# Fitting a helical minibinder to a TrmB family regulator

The target is a TrmB family transcriptional regulator from Halobacteria: MADLTDLGLSEYESRAYRGLLDVGPATANELSDASGVPMGRIYDVLGSIESQHLVRSQAASRPKKYVAVEPETALDRLLEDRKRELREEAEQYESVVDSLVRDLEGPPKPEEGFWTAEVGADGALDLLLERIAAAEESVDVVSGATSSSFDVRTASDDIADAISATLDRGADVRILLSPAAVEAYPDHGVSVADFGANDGFEVRVGDAVYGDVIVIDGTEVCVGFPNPVEPEEPFALIDLTDPAFAAQVVAEFERGWEAADAVADARADGGCP

The starting binder is a 69-residue design with two helices: GSDSSESSRAQIRRRLLEILREVAEKFVEEVDEMEKDGKIDKEEKKEILEKLEDILDQFEAMLDKILNN

The predicted pose of the binder on its target:
Amino acid sequence: MADLTDLGLSEYESRAYRGLLDVGPATANELSDASGVPMGRIYDVLGSIESQHLVRSQAASRPKKYVAVEPETALDRLLEDRKRELREEAEQYESVVDSLVRDLEGPPKPEEGFWTAEVGADGALDLLLERIAAAEESVDVVSGATSSSFDVRTASDDIADAISATLDRGADVRILLSPAAVEAYPDHGVSVADFGANDGFEVRVGDAVYGDVIVIDGTEVCVGFPNPVEPEEPFALIDLTDPAFAAQVVAEFERGWEAADAVADARADGGCP
Amino acid sequence: GSDSSESSRAQIRRRLLEILREVAEKFVEEVDEMEKDGKIDKEEKKEILEKLEDILDQFEAMLDKILNN
Repeated sequence: MADLTDLGLSEYESRAYRGLLDVGPATANELSDASGVPMGRIYDVLGSIESQHLVRSQAASRPKKYVAVEPETALDRLLEDRKRELREEAEQYESVVDSLVRDLEGPPKPEEGFWTAEVGADGALDLLLERIAAAEESVDVVSGATSSSFDVRTASDDIADAISATLDRGADVRILLSPAAVEAYPDHGVSVADFGANDGFEVRVGDAVYGDVIVIDGTEVCVGFPNPVEPEEPFALIDLTDPAFAAQVVAEFERGWEAADAVADARADGGCP
Repeated sequence: GSDSSESSRAQIRRRLLEILREVAEKFVEEVDEMEKDGKIDKEEKKEILEKLEDILDQFEAMLDKILNN
């Protein structure tokens, strides 16, 4: 059962307010008798709930009488006060984060051969988004025939947001898709309106797609591992920092890229007259 | 001198396959737990593990393509 103390009132404040609902307009003495709030506390309690606009008083003469504000209005006031306090606290945390991001330097690059992995669809997606967001210079993407990006209706917005942020930092993004991926998703949310005008972004289609692989900054490789039961979902993501392996992945990417065709929504040739 | 590029590719291949085995072992542990909890039976577990083997084979083929150009 919900209680007024759940909205921040003390026990005595709750009793006082409920008491006024029960008896109607009352003096402090009458309310102390009706609510069980001690006479030594009743004036402080009434002052507190009056300052919160939960009760009103007739101040013109003695004895002063108090009346409860109707519950729908009083409860709404308590709720709005709590919401305001939470919003103010959230704004303070946001300010702290903004200051810390400005002051903290990014980590040193991991040593050659350092790797991590996440198992499970949510963990794999989170790691993917994290690593794309960390890119400083380049992101080369190969997306395989599993169509793992197909069943990411909500996640496709997250991926598009990560790509947009990467492009905004001045990094280049190249995406090599299989023909199956293009046929499944003719509108991938990376449309001309969002990315097509950015010289650092290009999508090509080719049959040299060898899996779900991402190279970040030419030194870091993410490999997607599809779910054996639900192949449209990722099962795991392996993240490896290894410049020698990344160089071999880039070489294979470049061969596929050179043989691939530009997607129709790529920047149109200057077809004016 | 020896041909260190061939040894380097073999070392990269071995390292990546070891990572893959560790990921696969985590998946097998999850499948084993599902069977113990009664969420799947032995036949369903067998089918899932066969699909995992197919995926591991596909990963190895991808790795060989990348490392062999």

The site on the target is largely hydrophobic. Its strands supply Trp115, Val223, Phe225, Phe235, Ile238 and Leu240, while loops contribute Tyr210, Pro228 and Val229. A helical stretch presents Phe245 and Val249 alongside the polar Gln248 and the acidic Glu252.

The binder's first helix runs from Ile12, on target Phe245, to Phe27, on target Pro228 and Phe235. Its second helix returns across the site and brings Leu63 and Leu67 back to Phe245. Throughout, residues numbered up to 69 are the binder's, and those above 100 are the target's.

Each mutant is made from the running best, initially the starting design, and compared with it. However plausible they seem, all structures and binding effects here are computed predictions, not measurements.

## The strand surface and the target's helical edge

With Arg9Lys in place, predicted binding stays level. Arginine at this position in the first helix only grazes target Gln248, and lysine does the same. The edit preserves both the positive charge and the marginal contact, which probably explains the indifference. It is not kept.

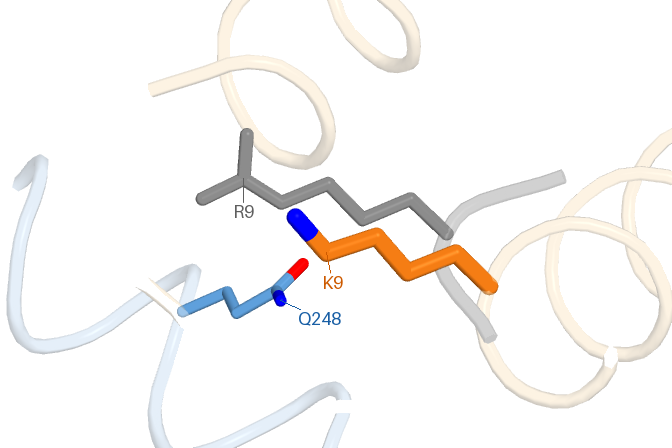
Arg9Lys beside target Gln248, with the old side chain in gray, the new one in orange and the target in blue. These views use one predicted model apiece and draw its polar contacts as dashes; the description keeps to bonds found in a majority of the models.

As a result of Leu16Phe + Leu56Phe, modelled affinity holds. Binder Leu16 rests on target Leu240 and Phe245, whereas its replacement meets Val223 instead. In the second helix, position 56 touches target Phe225 with either side chain. One hydrophobic fit seems to have been traded for another of similar worth, and the starting design remains the running best.

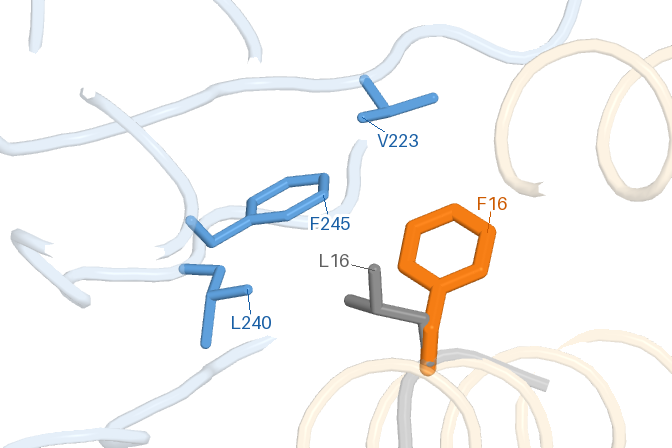
Leu16Phe with target Val223, Leu240 and Phe245.

Checked in silico, Ile19Trp + Ile66Arg looks like a downgrade. Binder Ile19 lies against target Trp115 and Ile238, and Ile66 sits among target Tyr210, Gln248 and Val249. The mutant cannot be placed reliably on the target, so its contacts are unknown. Tryptophan may be too bulky, or arginine may bring charge into a mostly nonpolar recess. Both edits are dropped.

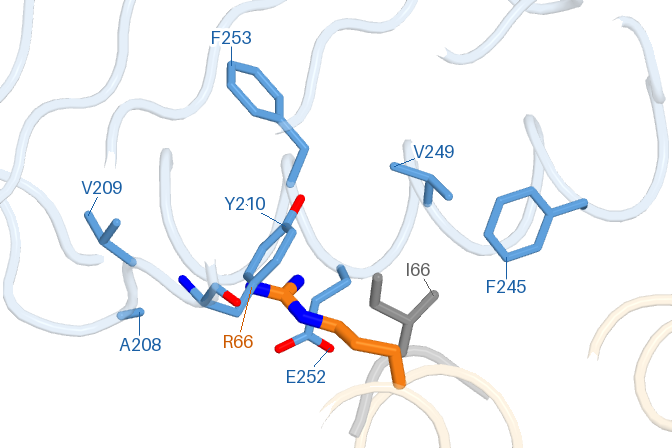
Ile66Arg, laid onto the earlier design's pose, among target Tyr210, Phe245, Val249 and Glu252.

The Ser5Glu + Lys65Arg mutant looks like an improvement in predicted binding. Position 5 makes no lasting contact with the target before or after. Lys65 simply lies against target Glu252, but Arg65 forms a salt bridge with it and also leans on Tyr210, while binder Met62 picks up target Val213. Arginine's flat guanidinium group can pair with a carboxylate and rest against an aromatic ring, making it the likelier source of the gain, although neither edit is tested alone. Both enter the running best.

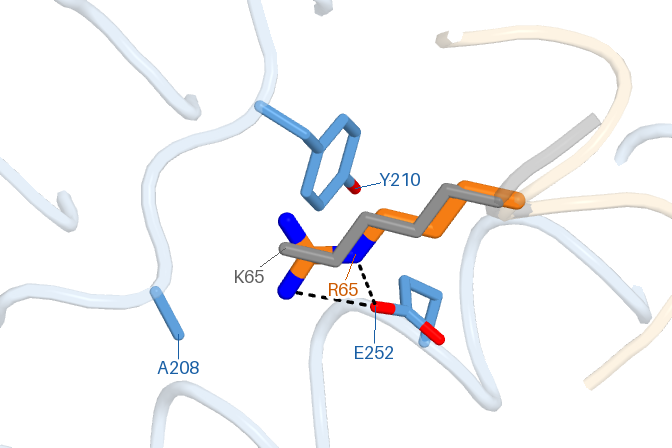
Lys65Arg with target Ala208, Tyr210 and Glu252.

## The aromatic patches

If Phe27Asp + Leu63Ala is introduced, the predicted verdict is severe impairment. Binder Phe27 covers target Pro228 and Phe235 at one end of the interface, and Leu63 meets target Phe245 at the other. No trustworthy bound arrangement emerges for the mutant. Aspartate offers charge to a nonpolar patch and alanine removes most of a hydrophobic side chain, so either could be responsible. Neither is retained.

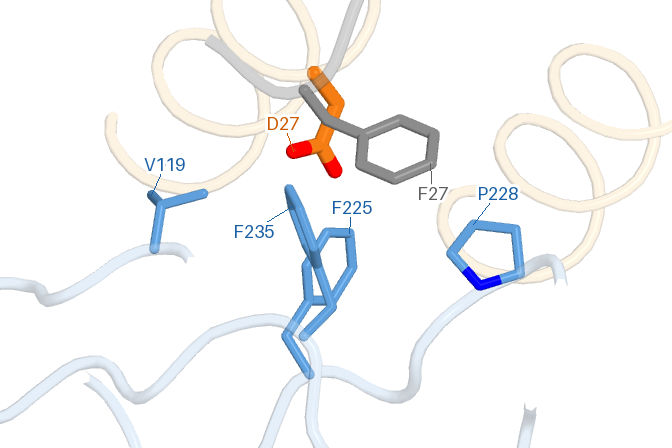
Phe27Asp, laid onto the earlier design's pose, with target Val119, Phe225, Pro228 and Phe235.

With Arg15His + Leu56Met in place, computed binding is about the same. Binder position 15 exchanges a salt bridge to target Asp242 for contact with Trp115. Met56 does not keep leucine's hold on target Phe225, and binder Met62 loses Val213. These contacts appear dispensable, unless the new histidine contact makes up for them. The running best is unchanged.

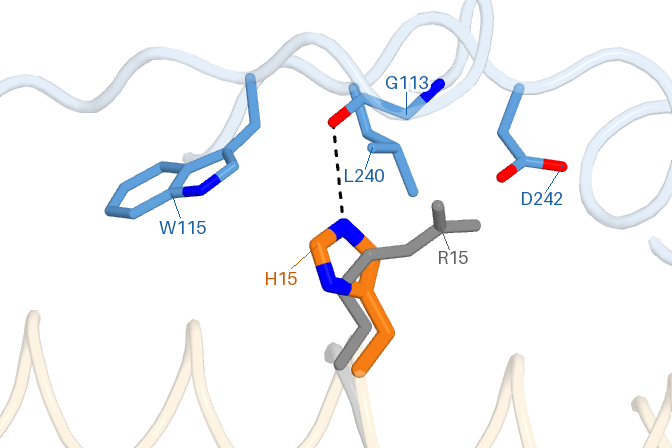
Arg15His near target Trp115, Leu240 and Asp242.

As a result of Ile12Arg + Leu63Gly, predicted affinity decreases sharply. Both original side chains press on target Phe245, one from each helix, and the mutant's position on the target is uncertain. The pair plausibly strips hydrophobic cover from that ring, and glycine may also weaken the second helix. The edits are discarded.

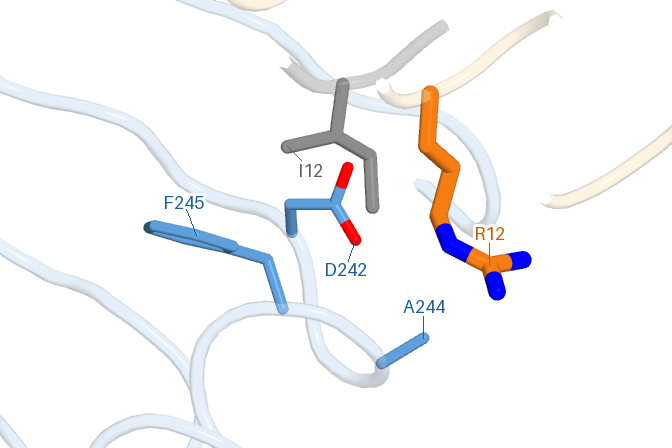
Ile12Arg beside target Asp242, Ala244 and Phe245.

Assessed by computation, Met62Ile + Arg65Phe looks like a poorer binder. In the running best, Met62 reaches target Tyr210 and Val213, and Arg65 engages Tyr210 and Glu252. The new contacts cannot be read with confidence. Phenylalanine cannot form the salt bridge, however, and the shorter, branched isoleucine may lack methionine's reach. Neither edit goes forward.

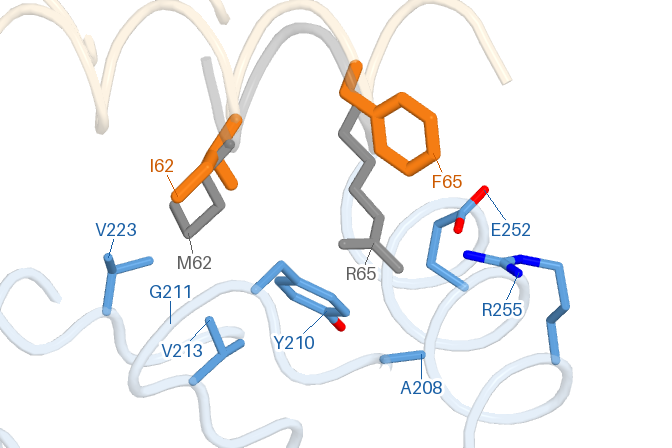
Met62Ile + Arg65Phe with target Tyr210, Val213, Val223 and Glu252.

The Ile19Phe + Lys51Gln mutant comes out roughly even in the prediction. Phe19 keeps isoleucine's contacts with target Trp115 and Ile238 and adds Ala117 and Val119, while position 51 stays on target Pro228. Binder Arg15, meanwhile, gives up its salt bridge to Asp242 and settles against Trp115. Gains and losses may cancel, a reminder that touching more of the target need not improve a design. The running best stands.

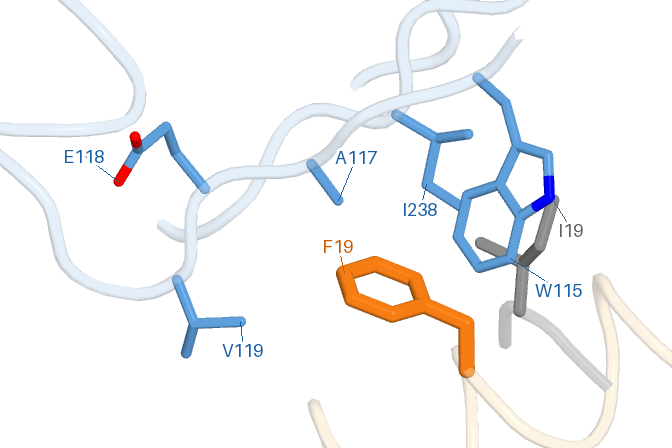
Ile19Phe with target Trp115, Ala117, Val119 and Ile238.

If Ile12Tyr + Lys51Trp is introduced, binding is expected to suffer. Binder Ile12 contacts target Phe245 and Lys51 contacts target Pro228, but there is no dependable model of how their replacements sit. A large, rigid ring may fit poorly at either position. The pair is set aside.

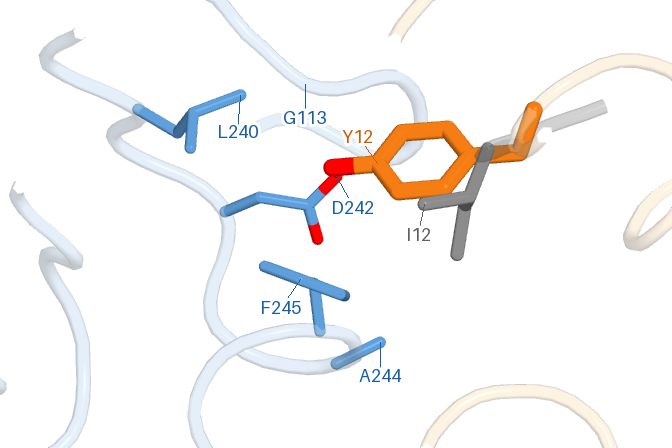
Ile12Tyr near target Leu240, Asp242, Ala244 and Phe245.

## From the Pro228 loop back to Phe245

With Phe27Tyr in place, predicted binding rises. The binder's tyrosine lies on target Pro228 and Phe235 just as phenylalanine does. Elsewhere, binder Leu52 gains contact with Phe235, and Ile66 with Glu252. Because this edit stands alone, the gain belongs to it, though no hydrogen bond is evident for the added hydroxyl. A small adjustment in how the helices sit is one possible explanation. Tyr27 joins the running best.

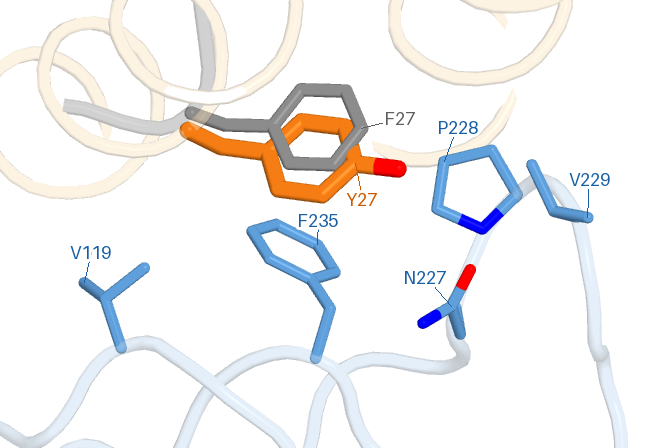
Phe27Tyr with target Val119, Pro228, Val229 and Phe235.

As a result of Ile19Leu + Leu67Ile, computed affinity drops steeply. Binder Ile19 rests on target Trp115 and Ile238, and Leu67 on target Phe245 and Gln248. The mutant yields no convincing complex, so contacts cannot explain why two swaps between isomers cost so much. Position 19 has already accepted phenylalanine, which casts some suspicion on the branching of Ile67 close to the backbone, but does not clear Leu19. Both edits are rejected.

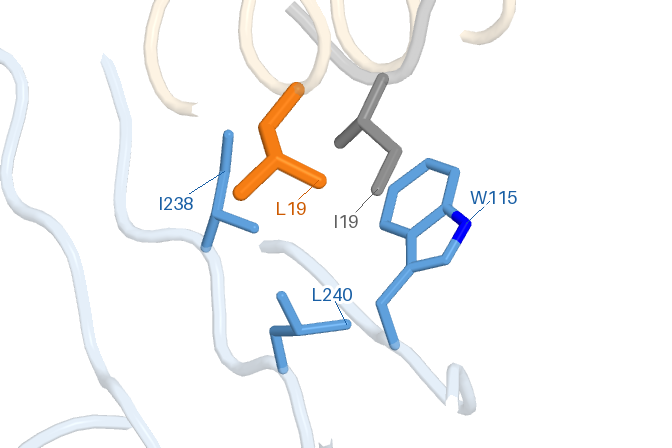
Ile19Leu with target Trp115, Ile238 and Leu240.

Checked in silico, Ile55Thr makes little difference. This second-helix position shifts from target Pro226 and Pro228 to Phe225 and Pro226. Binder Val23 and Leu56 gain Phe225 and Glu30 gains Phe235, while the Leu52 and Ile66 contacts that arrived with Tyr27 disappear. The interface seems able to rearrange around a smaller, more polar residue here. Ile55 stays.

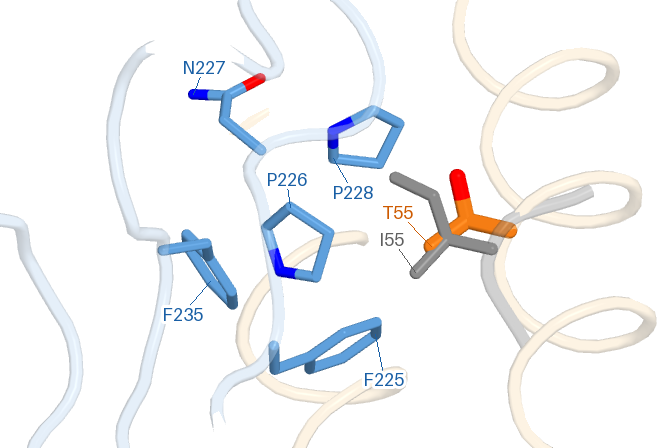
Ile55Thr beside target Phe225, Pro226 and Pro228.

The Leu63Met + Arg65Glu mutant looks like a long step backward in modelled binding. It replaces a binder leucine on target Phe245 and the arginine paired with target Glu252, and how it would dock is unresolved. Repulsion between Glu65 and Glu252 is a natural explanation. Yet every mutant that alters Leu63 has fared very badly, so methionine may share the blame. The running best is retained.

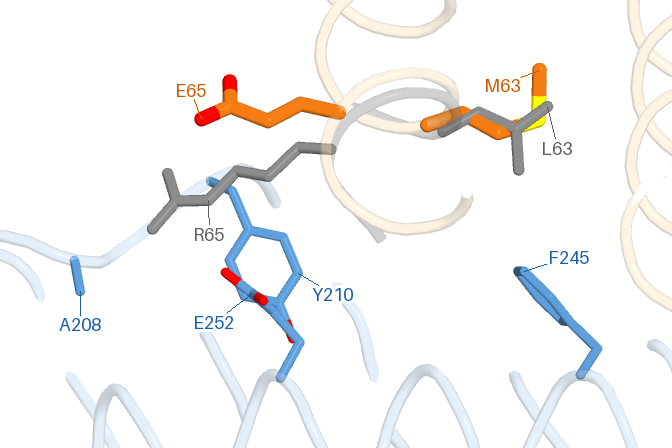
Leu63Met + Arg65Glu, laid onto the earlier design's pose, with target Tyr210, Phe245 and Glu252.

## Along the binder's first helix

If Glu30Leu is introduced, the prediction is for weaker binding. Binder Glu30 only brushes target Val119, and Leu30 makes an equally slight contact with Phe235. In the second helix, Leu52 loses target Phe235 and Ile55 loses Pro226. The added hydrophobic group apparently finds little to cover while disturbing its neighbours, and it is not adopted.

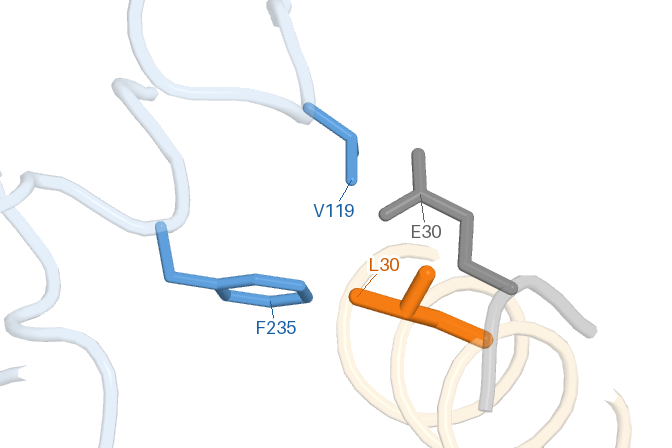
Glu30Leu with target Val119 and Phe235.

With Arg9Thr in place, expected binding stays level. Threonine, like arginine and lysine, scarcely reaches target Gln248. Binder Arg65 and Ile66 lose their close packing against target Glu252, at no evident cost. Neither length nor charge seems important at position 9, and the running best keeps its arginine.

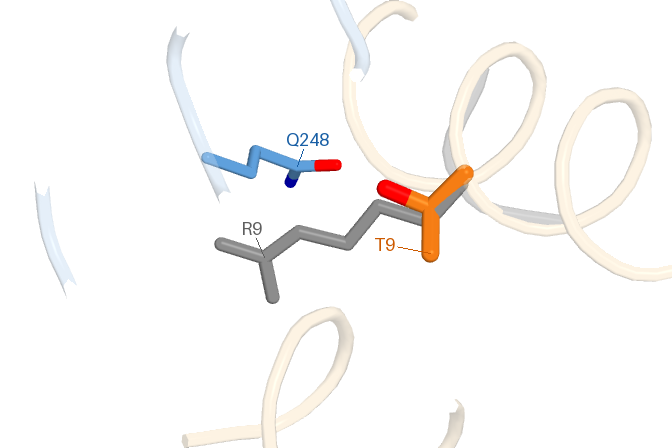
Arg9Thr beside target Gln248.

As a result of Ile12Met + Leu20Phe, predicted affinity increases greatly. Where Ile12 in the running best touches only target Phe245, Met12 touches Ala244 as well. Position 20 moves from target Phe225 to Val223 and Ile238, and binder Val23 and Ala24 take up contact with Phe225. Binder Lys26 shifts from Val119 to Phe235, while Leu16 loses Leu240 and Leu52 loses Phe235.

The phenyl ring plausibly fills the space over the target's strands better than leucine does. Methionine, both flexible and nonpolar, may suit position 12 in a way that arginine and tyrosine do not. The two contributions cannot be separated, and both edits are carried forward.

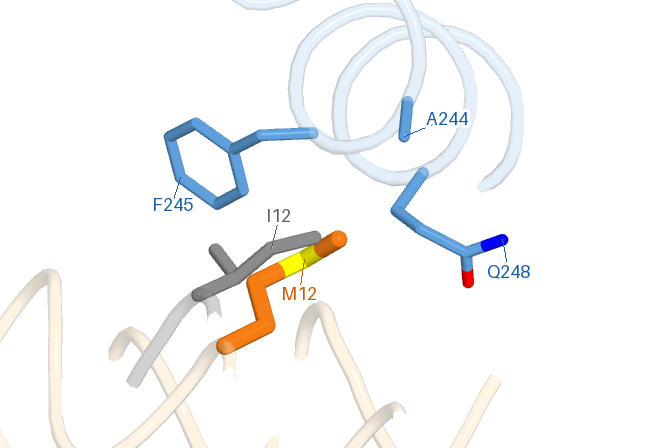
Ile12Met with target Ala244, Phe245 and Gln248.

## The interface as a whole

The best design overall carries Ser5Glu + Ile12Met + Leu20Phe + Phe27Tyr + Lys65Arg. Its interface is modelled with confidence, and it is predicted to bind far better than the starting design.

Its sequence is: GSDSEESSRAQMRRRLLEIFREVAEKYVEEVDEMEKDGKIDKEEKKEILEKLEDILDQFEAMLDRILNN

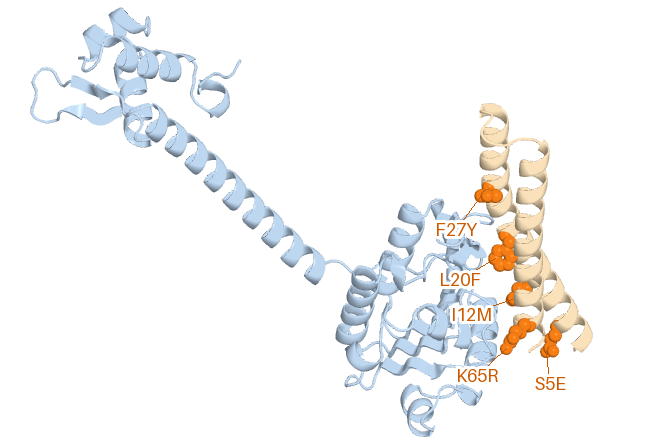
The whole final complex, with the target in pale blue, the binder in pale orange and the side chains that differ from the start as orange spheres.

The predictions favor a continuous hydrophobic face built from both binder helices. Met12, Leu16, Leu63, Ile66 and Leu67 surround target Phe245. Ile19, Phe20 and Val23 cover the strands around target Ile238, while Ala24, Leu52, Ile55 and Phe59 gather on target Phe225. Within this face, the favored combination is a flexible nonpolar chain at position 12 with an aromatic ring at 20. Position 27, over target Pro228 and Phe235, does better with tyrosine than with phenylalanine. At the polar edge, the best designs have arginine at 65, beside target Tyr210 and Glu252.

Binder positions 9, 15, 16, 55 and 56 accept the replacements tried without predicted benefit. The predictions argue against leucine at 30. Less certainly, because these edits come in pairs, they also discourage charge at 12, 27 or 66, tyrosine at 12, tryptophan at 19 or 51, and loss of the positive charge at 65. Even conservative swaps at 19, 62, 63 and 67 appear in poorer mutants, which suggests that this target asks for side chains of a particular shape as well as hydrophobic character.